The target is a MaoC family dehydratase from Sphingomonadaceae.

Target sequence: MPISTLDEIRSKIGQPVGSSDWIEVGQDRISQFADATEDHQFIHVDPKAAEAAGLGGTIAHGFLSLSLLSRMAADVMLIPDTTKMALNYGLDRVRFLAPVKAGKRVRGHFTLDGIDEKSPGQLLIRQTVTVEIEGEDKPALTAQWLGLIFT

Starting minibinder sequence: GKPLNFSPEKIEELKDYVSDTYEFYVDYYYGADEENESYLDKFDAEDEENLFIFALSAAGGVTPEQVPEFKKLFKKLLAEAKRALRRKKRR

This is the structural model for those sequences.
Amino acid sequence: MPISTLDEIRSKIGQPVGSSDWIEVGQDRISQFADATEDHQFIHVDPKAAEAAGLGGTIAHGFLSLSLLSRMAADVMLIPDTTKMALNYGLDRVRFLAPVKAGKRVRGHFTLDGIDEKSPGQLLIRQTVTVEIEGEDKPALTAQWLGLIFT
Amino acid sequence: GKPLNFSPEKIEELKDYVSDTYEFYVDYYYGADEENESYLDKFDAEDEENLFIFALSAAGGVTPEQVPEFKKLFKKLLAEAKRALRRKKRR
């Protein structure tokens, strides 16, 4: 994760802070996620049935695309140089906007919405993440993501 | 295709889901110019397929053999959602 001073991070409030590398959402990854979450709907795990049903192949679970945010953040998320620990604090809003077909690549685009001191030594970081699908105008999802930084 | 066997309660839940999801989708992608309902005409076949896939996933338990009957239901519910939103925007 990129490290910066708190003043430098605050100067970027309201601005894009970066984009992750591309991540391939292949069928093996989707099938492993289906096993982990016990969601084996044919639309995710059965390419022949999905094709026969007119879907053009399988699609990723929306939650798989969402779960990749922590990997995407590793490329781009700014953290203060005084950080002792960071927590995935939660999400205010998530909207799934387009399906991710098996074999597509995705990447996250991060905008810093704010950073506030919740209490002494605790910073709440708010970011908007939009997950792009390679070659498509419509994103897979948009999310308002909350991090809690202990200094 | 095979029949769906949805309860009236499940059909009503799906109707609400399709209506809410359609309104959010068109407003998110096309609602930037909100002076009239003409932006609703931008909703195309690709958009319909995206919503169909979301509805299919949300319903759960639809087998591949039931997909044709589910698509008929979805198209009916989407048409109702489109009419309702267009009336709402004309006011």

Every structure and binding outcome here comes from a computed prediction, and none is measured.

The first trial makes G60D in the starting design, which serves as the reference. Binder Gly60 lies in a loop and only grazes target Gln41. The variant is predicted to bind neither more strongly nor more weakly than the reference. Asp60 also just brushes Gln41, so the added charge probably has little to act on.

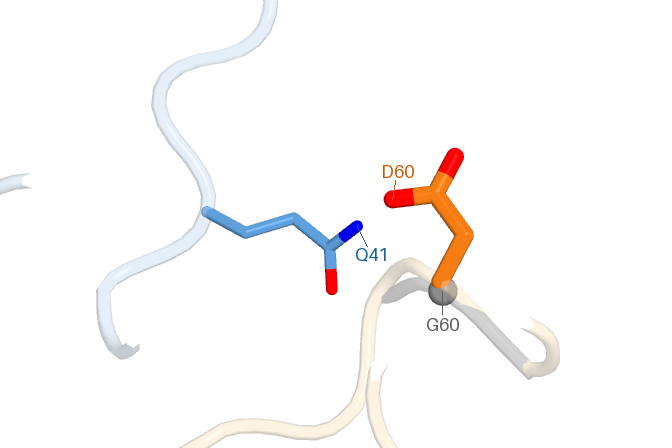
G60D beside target Gln41, with the old residue in gray, the new one in orange and the target in blue. Each close-up shows one of several predicted models, with close polar atoms joined by dashes; some don't hold up in repeat predictions, and the text doesn't count them.

N50M changes binder Asn50, which rests against target Pro99 from helix 3. Under this mutation, predicted affinity holds steady. Met50 reaches target Ala98 and Lys138 as well as Pro99, and binder Ile53 picks up target Leu55. The wider contact brings no evident benefit, and the reference is unchanged.

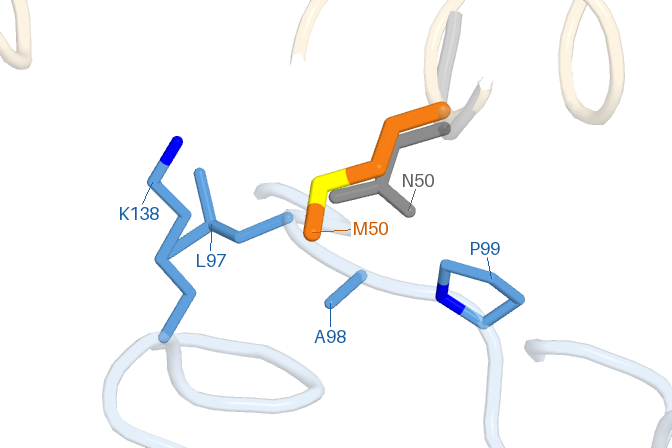
N50M with target Leu97, Ala98, Pro99 and Lys138.

V62I enlarges binder Val62, a loop residue in marginal contact with target Phe42. The mutation leaves modelled binding as it is. Ile62 stays at the fringe of Phe42, apparently too distant for one extra carbon to matter.

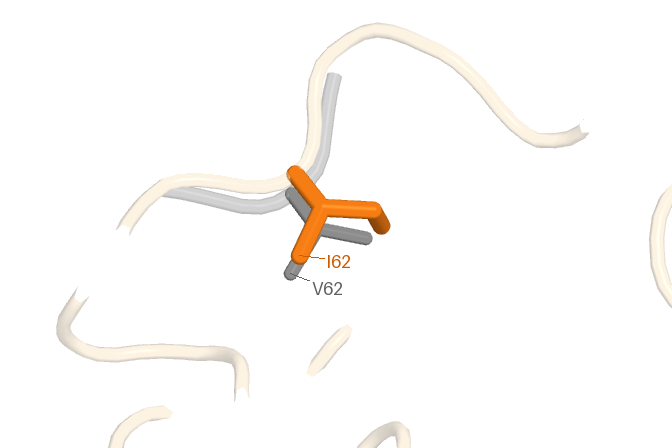
V62I, with no target residue near enough to be drawn.

F6L alters binder Phe6, a loop residue with no persistent target contact. The model reports unaltered binding. Leu6 likewise stays off the target, as fits a position outside the interface. Binder Ile53 loses its contact with target Ile59 at no apparent cost.

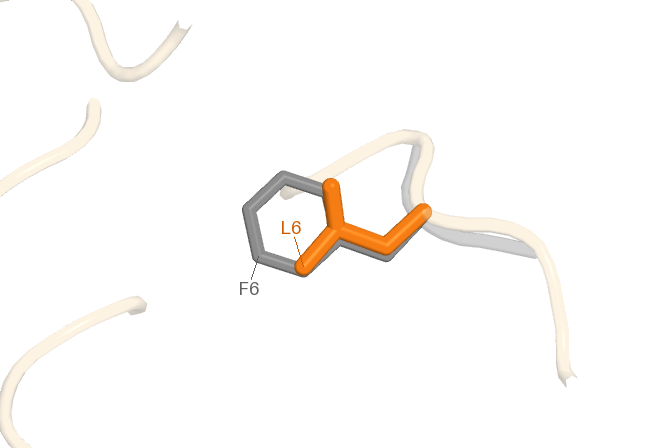
F6L, with no target residue within drawing range.

F24W+Y28F exchanges two aromatic residues in binder helix 1, where Phe24 lies against target Arg95 and Leu97, and Tyr28 against target Leu97 and Thr142. The pair is expected to leave binding unchanged. Trp24 and Phe28 keep the same partners, which suggests that this surface accepts different aromatic rings.

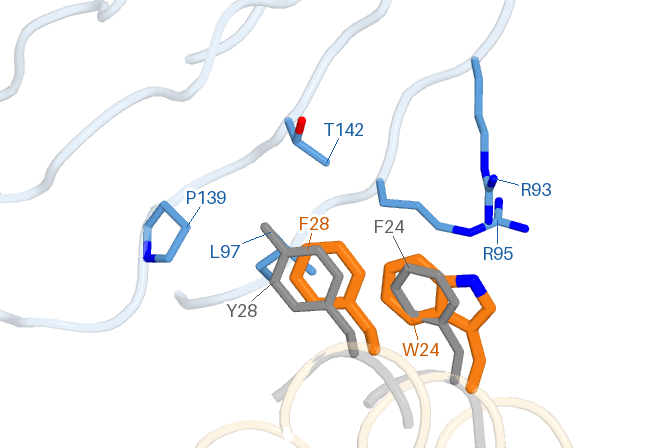
F24W+Y28F with target Arg93, Arg95, Leu97, Pro139 and Thr142.

F24D replaces the binder ring that covers target Arg95 and Leu97 with a short acidic side chain. In the model, the variant appears no better or worse at binding than the reference. Asp24 gives up Leu97 but stays against Arg95 and forms a salt bridge with it, while binder Ile53 loses target Ile59. The charge pair may offset the lost packing, or the ring may contribute little to begin with.

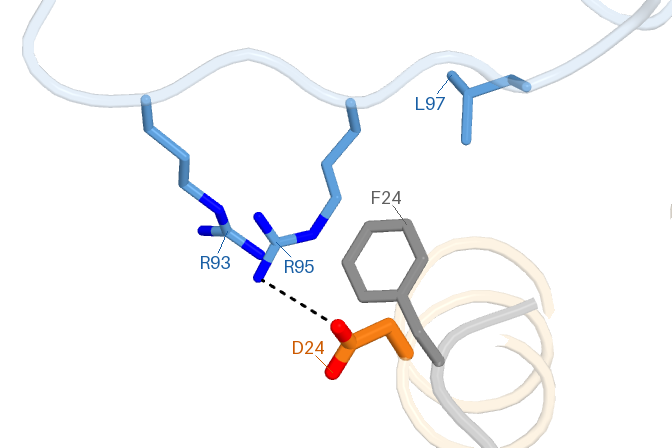
F24D with target Arg93, Arg95 and Leu97.

D47Y removes the salt bridge between Asp47, in binder helix 3, and target Lys138. The variant is computed to be neither a stronger nor a weaker binder than the reference. Tyr47 lies along Lys138 and hydrogen-bonds to it, plausibly standing in for the charge pair. Nearby, binder Glu46 meets Lys138, while binder Tyr25 leaves that lysine to pack against target Leu97 and bond to its backbone. Binder Ile53 and Leu56 lose target Ile59 and Ile43, respectively.

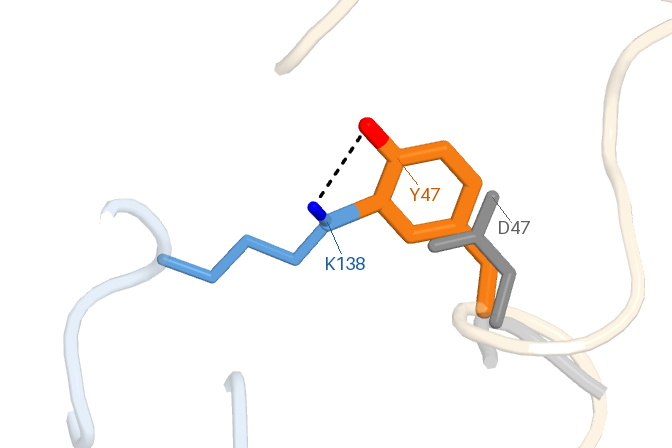
D47Y with target Lys138.

S57Y puts a large ring at Ser57 in binder helix 3, whose backbone hydrogen-bonds to target Gln41. Under this mutation, predicted affinity goes down. Tyr57 bonds to target Asp39 and contacts Gln41, Ile43 and His44, but the backbone bond is gone. Binder Leu56 also loses target Ile43, and binder Ile53 loses target Ile59. The ring is probably too bulky to fit without shifting the helix, and the reference keeps its serine.

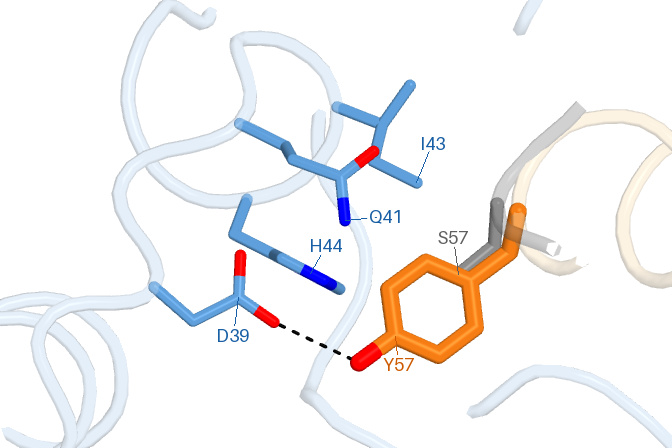
S57Y with target Asp39, Gln41, Ile43 and His44.

F24T places a small, branched side chain where binder Phe24 meets target Arg95 and Leu97. The mutation leaves predicted binding at the level of the reference. Thr24 touches only Arg95 and forms no salt bridge, so the Leu97 contact from this position seems dispensable even without a compensating charge.

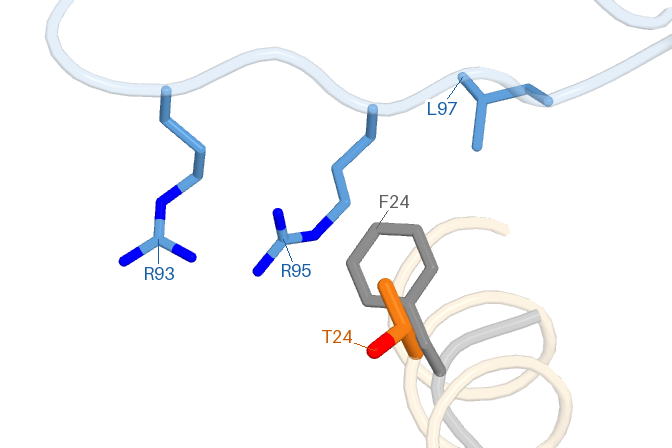
F24T with target Arg93, Arg95 and Leu97.

F24N swaps the same binder ring, on target Arg95 and Leu97, for a neutral amide. The model returns unaltered binding. Asn24 retains Arg95 alone, and binder Tyr25 loses target Lys138. Aromatic, acidic and neutral polar residues all fare alike at binder position 24, which suggests that little depends on its side chain.

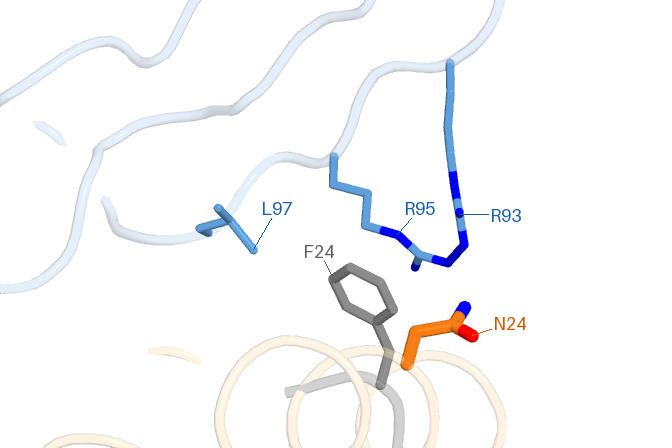
F24N with target Arg93, Arg95 and Leu97.

L56W enlarges Leu56 in binder helix 3, which sits against the hydrophobic target residues Ile43 and Leu55. The mutation is expected to weaken binding greatly. Trp56 keeps both partners and adds target Phe42 and Ala53, but its neighbors are disturbed. Binder Ser57 loses its backbone bond to target Gln41, binder Val67 loses Phe42, and binder Ile53 trades target Ile59 for Leu55. The indole probably crowds a site sized for leucine, at a cost that outweighs its extra contacts.

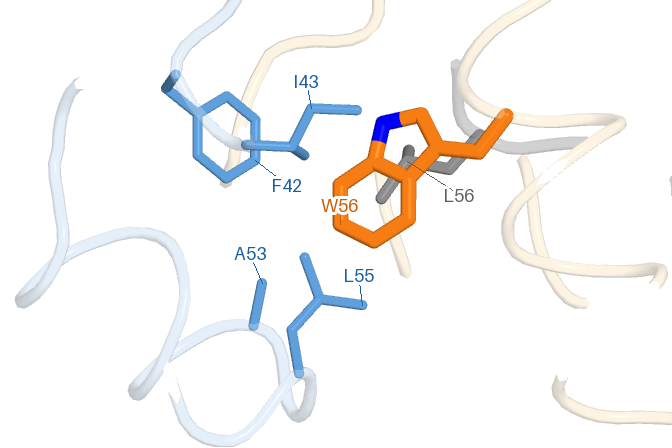
L56W with target Phe42, Ile43, Ala53 and Leu55.

L56D puts a short, charged side chain in place of the same binder leucine, against target Ile43 and Leu55. In the model, the variant appears far worse at binding than the reference. Asp56 scarcely reaches Ile43 and loses Leu55. The backbone bond to target Gln41 passes from binder Ser57 to Gly61, and binder Ile53 loses target Ile59. A carboxylate is costly to remove from water and is probably a poor cover for this nonpolar patch. Leu56 is retained.

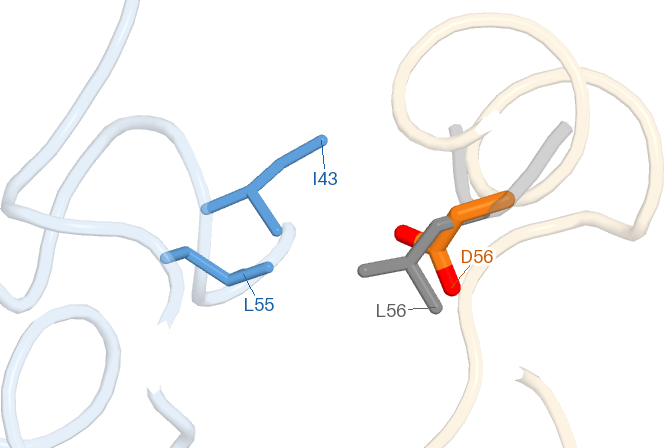
L56D with target Ile43 and Leu55.

V62A trims the binder loop valine that skims target Phe42. Built from the reference, which is still the starting design, the variant is predicted to bind about equally well. Ala62 remains in marginal contact with Phe42, and the indifference to both larger and smaller side chains points to a peripheral position.

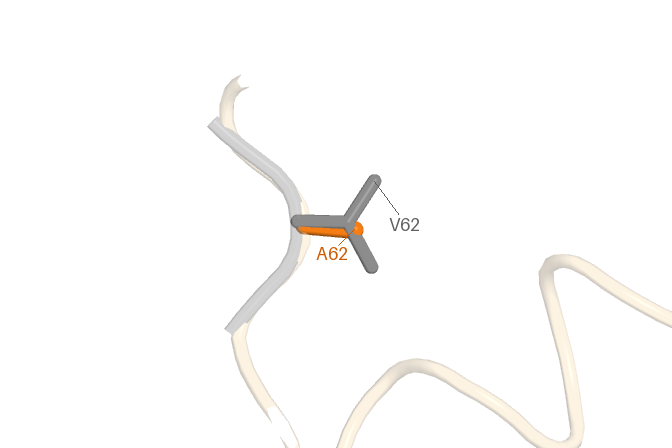
V62A, with no target residue close enough to appear.

Y29I+S57E changes two binder helices at once. Tyr29 in helix 1 contacts target Leu97, Lys138 and Pro139, and Ser57 in helix 3 makes the backbone bond to target Gln41. Under the pair, predicted affinity goes up, and this variant becomes the reference. Ile29 touches only Lys138. Glu57 keeps the backbone bond, lies against target Ile43 and hydrogen-bonds to target His44, although it approaches the like charge of target Asp39.

Elsewhere, binder Tyr25 moves from target Lys138 to Leu97, binder Glu46 forms a salt bridge with Lys138 while nearing the acidic target Glu136, and binder Ile53 loses target Ile59. The gain may come from the flexible glutamate reaching His44, from repacking around helix 1, or from both, since neither mutation is tested alone.

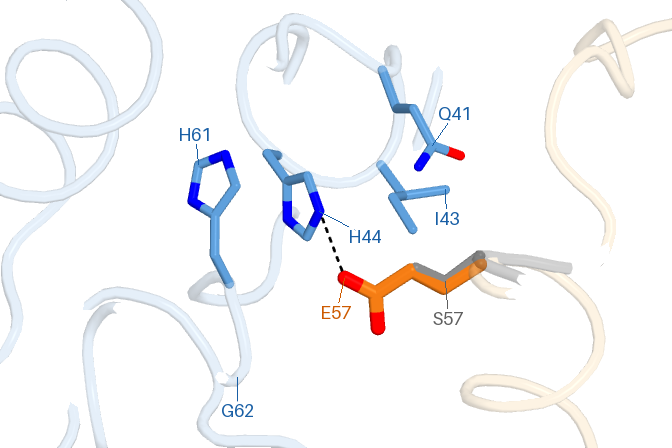
S57E with target Gln41, Ile43, His44, His61 and Gly62.

E57N+V62I alters the new reference at binder Glu57, which engages target Gln41, Ile43 and His44, and at binder Val62, on the edge of target Phe42. Together the mutations leave computed binding as it is, and neither is kept. Asn57 hydrogen-bonds to Gln41 and still meets Ile43, while Ile62 remains peripheral. Losing the His44 bond may be balanced by relief of the repulsion from target Asp39, so a negative charge at position 57 does not appear essential.

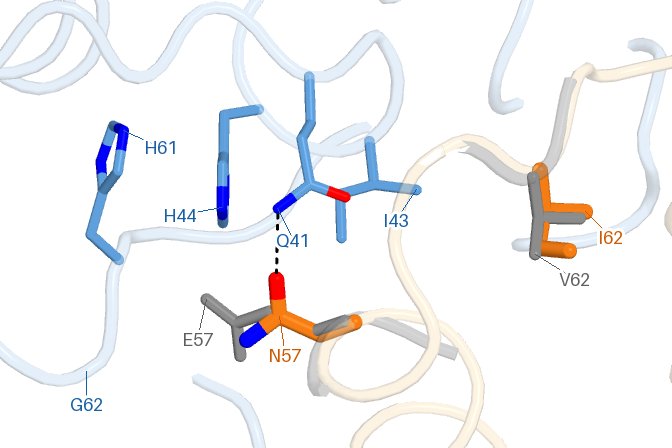
E57N+V62I with target Gln41, Ile43, His44, His61 and Gly62.

I53L moves the side-chain branch of Ile53 in binder helix 3, which in the reference contacts only target Pro99. The model reports improved binding, and the mutation is carried into the reference. Leu53 keeps Pro99 and also reaches target Leu55. Its shape may fit better between the two, and leucine's greater preference for helices may also help.

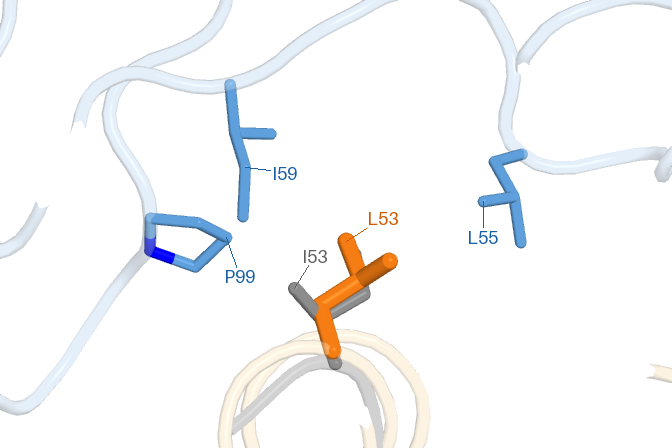
I53L with target Leu55, Ile59 and Pro99.

F54L shrinks the neighboring binder residue Phe54, which lies across target Phe96, Leu97, Ala98 and Pro99. The mutation is expected to improve binding, and the variant becomes the reference. Leu54 contacts only Phe96 and Leu97, and binder Leu53 loses target Leu55. Binder Glu57, however, gains a hydrogen bond to the backbone of target Gly62 and no longer sits close to target Asp39. The smaller side chain may let helix 3 settle into a position that better suits these polar contacts.

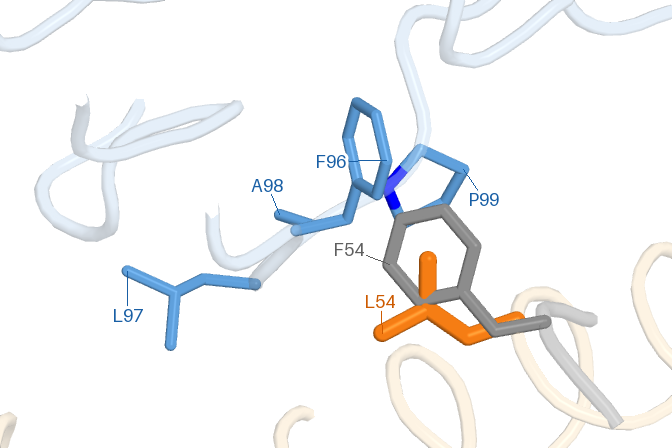
F54L with target Phe96, Leu97, Ala98 and Pro99.

The best design overall carries Y29I+I53L+F54L+S57E and is predicted to bind far better than the starting design, with a confidently modelled interface.

Final sequence: GKPLNFSPEKIEELKDYVSDTYEFYVDYIYGADEENESYLDKFDAEDEENLFLLALEAAGGVTPEQVPEFKKLFKKLLAEAKRALRRKKRR

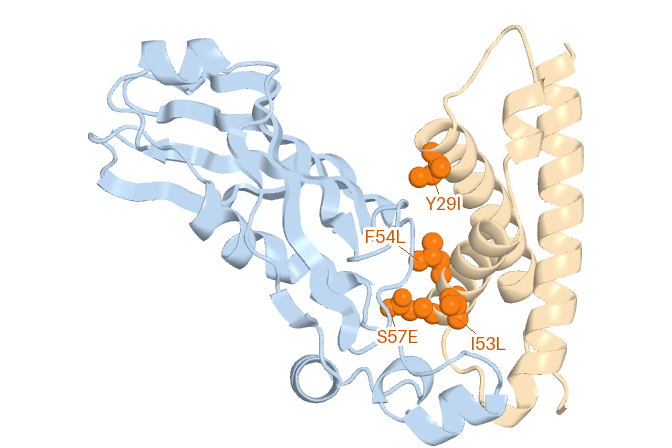
The whole final complex, with the target in pale blue, the binder in pale orange and the side chains that differ from the start as orange spheres.

Against this target, the predictions favor a binder whose helix 3 presents medium-sized aliphatic side chains: Leu53 on target Pro99, Leu54 on target Phe96 and Leu97, and Leu56 on target Ile43 and Leu55. Binder position 57 suits a polar residue of moderate size that preserves a hydrogen bond to target Gln41. Glutamate, favored in combination with binder Ile29, also reaches target His44 and the Gly62 backbone.

Around this core, binder Tyr25 and Tyr28 cover target Leu97, and binder Pro64 and Val67 cover target Phe42. Binder Asp20, Asp47 and Glu49 pair with target Arg95, Lys138 and Lys101, respectively, although no trial shows these outer contacts to be required. Binder positions 6, 24, 47, 50, 60 and 62 tolerate the substitutions tried without gaining from them. The predictions disfavor a bulky ring at binder position 57 and, most strongly, an oversized or acidic side chain at position 56.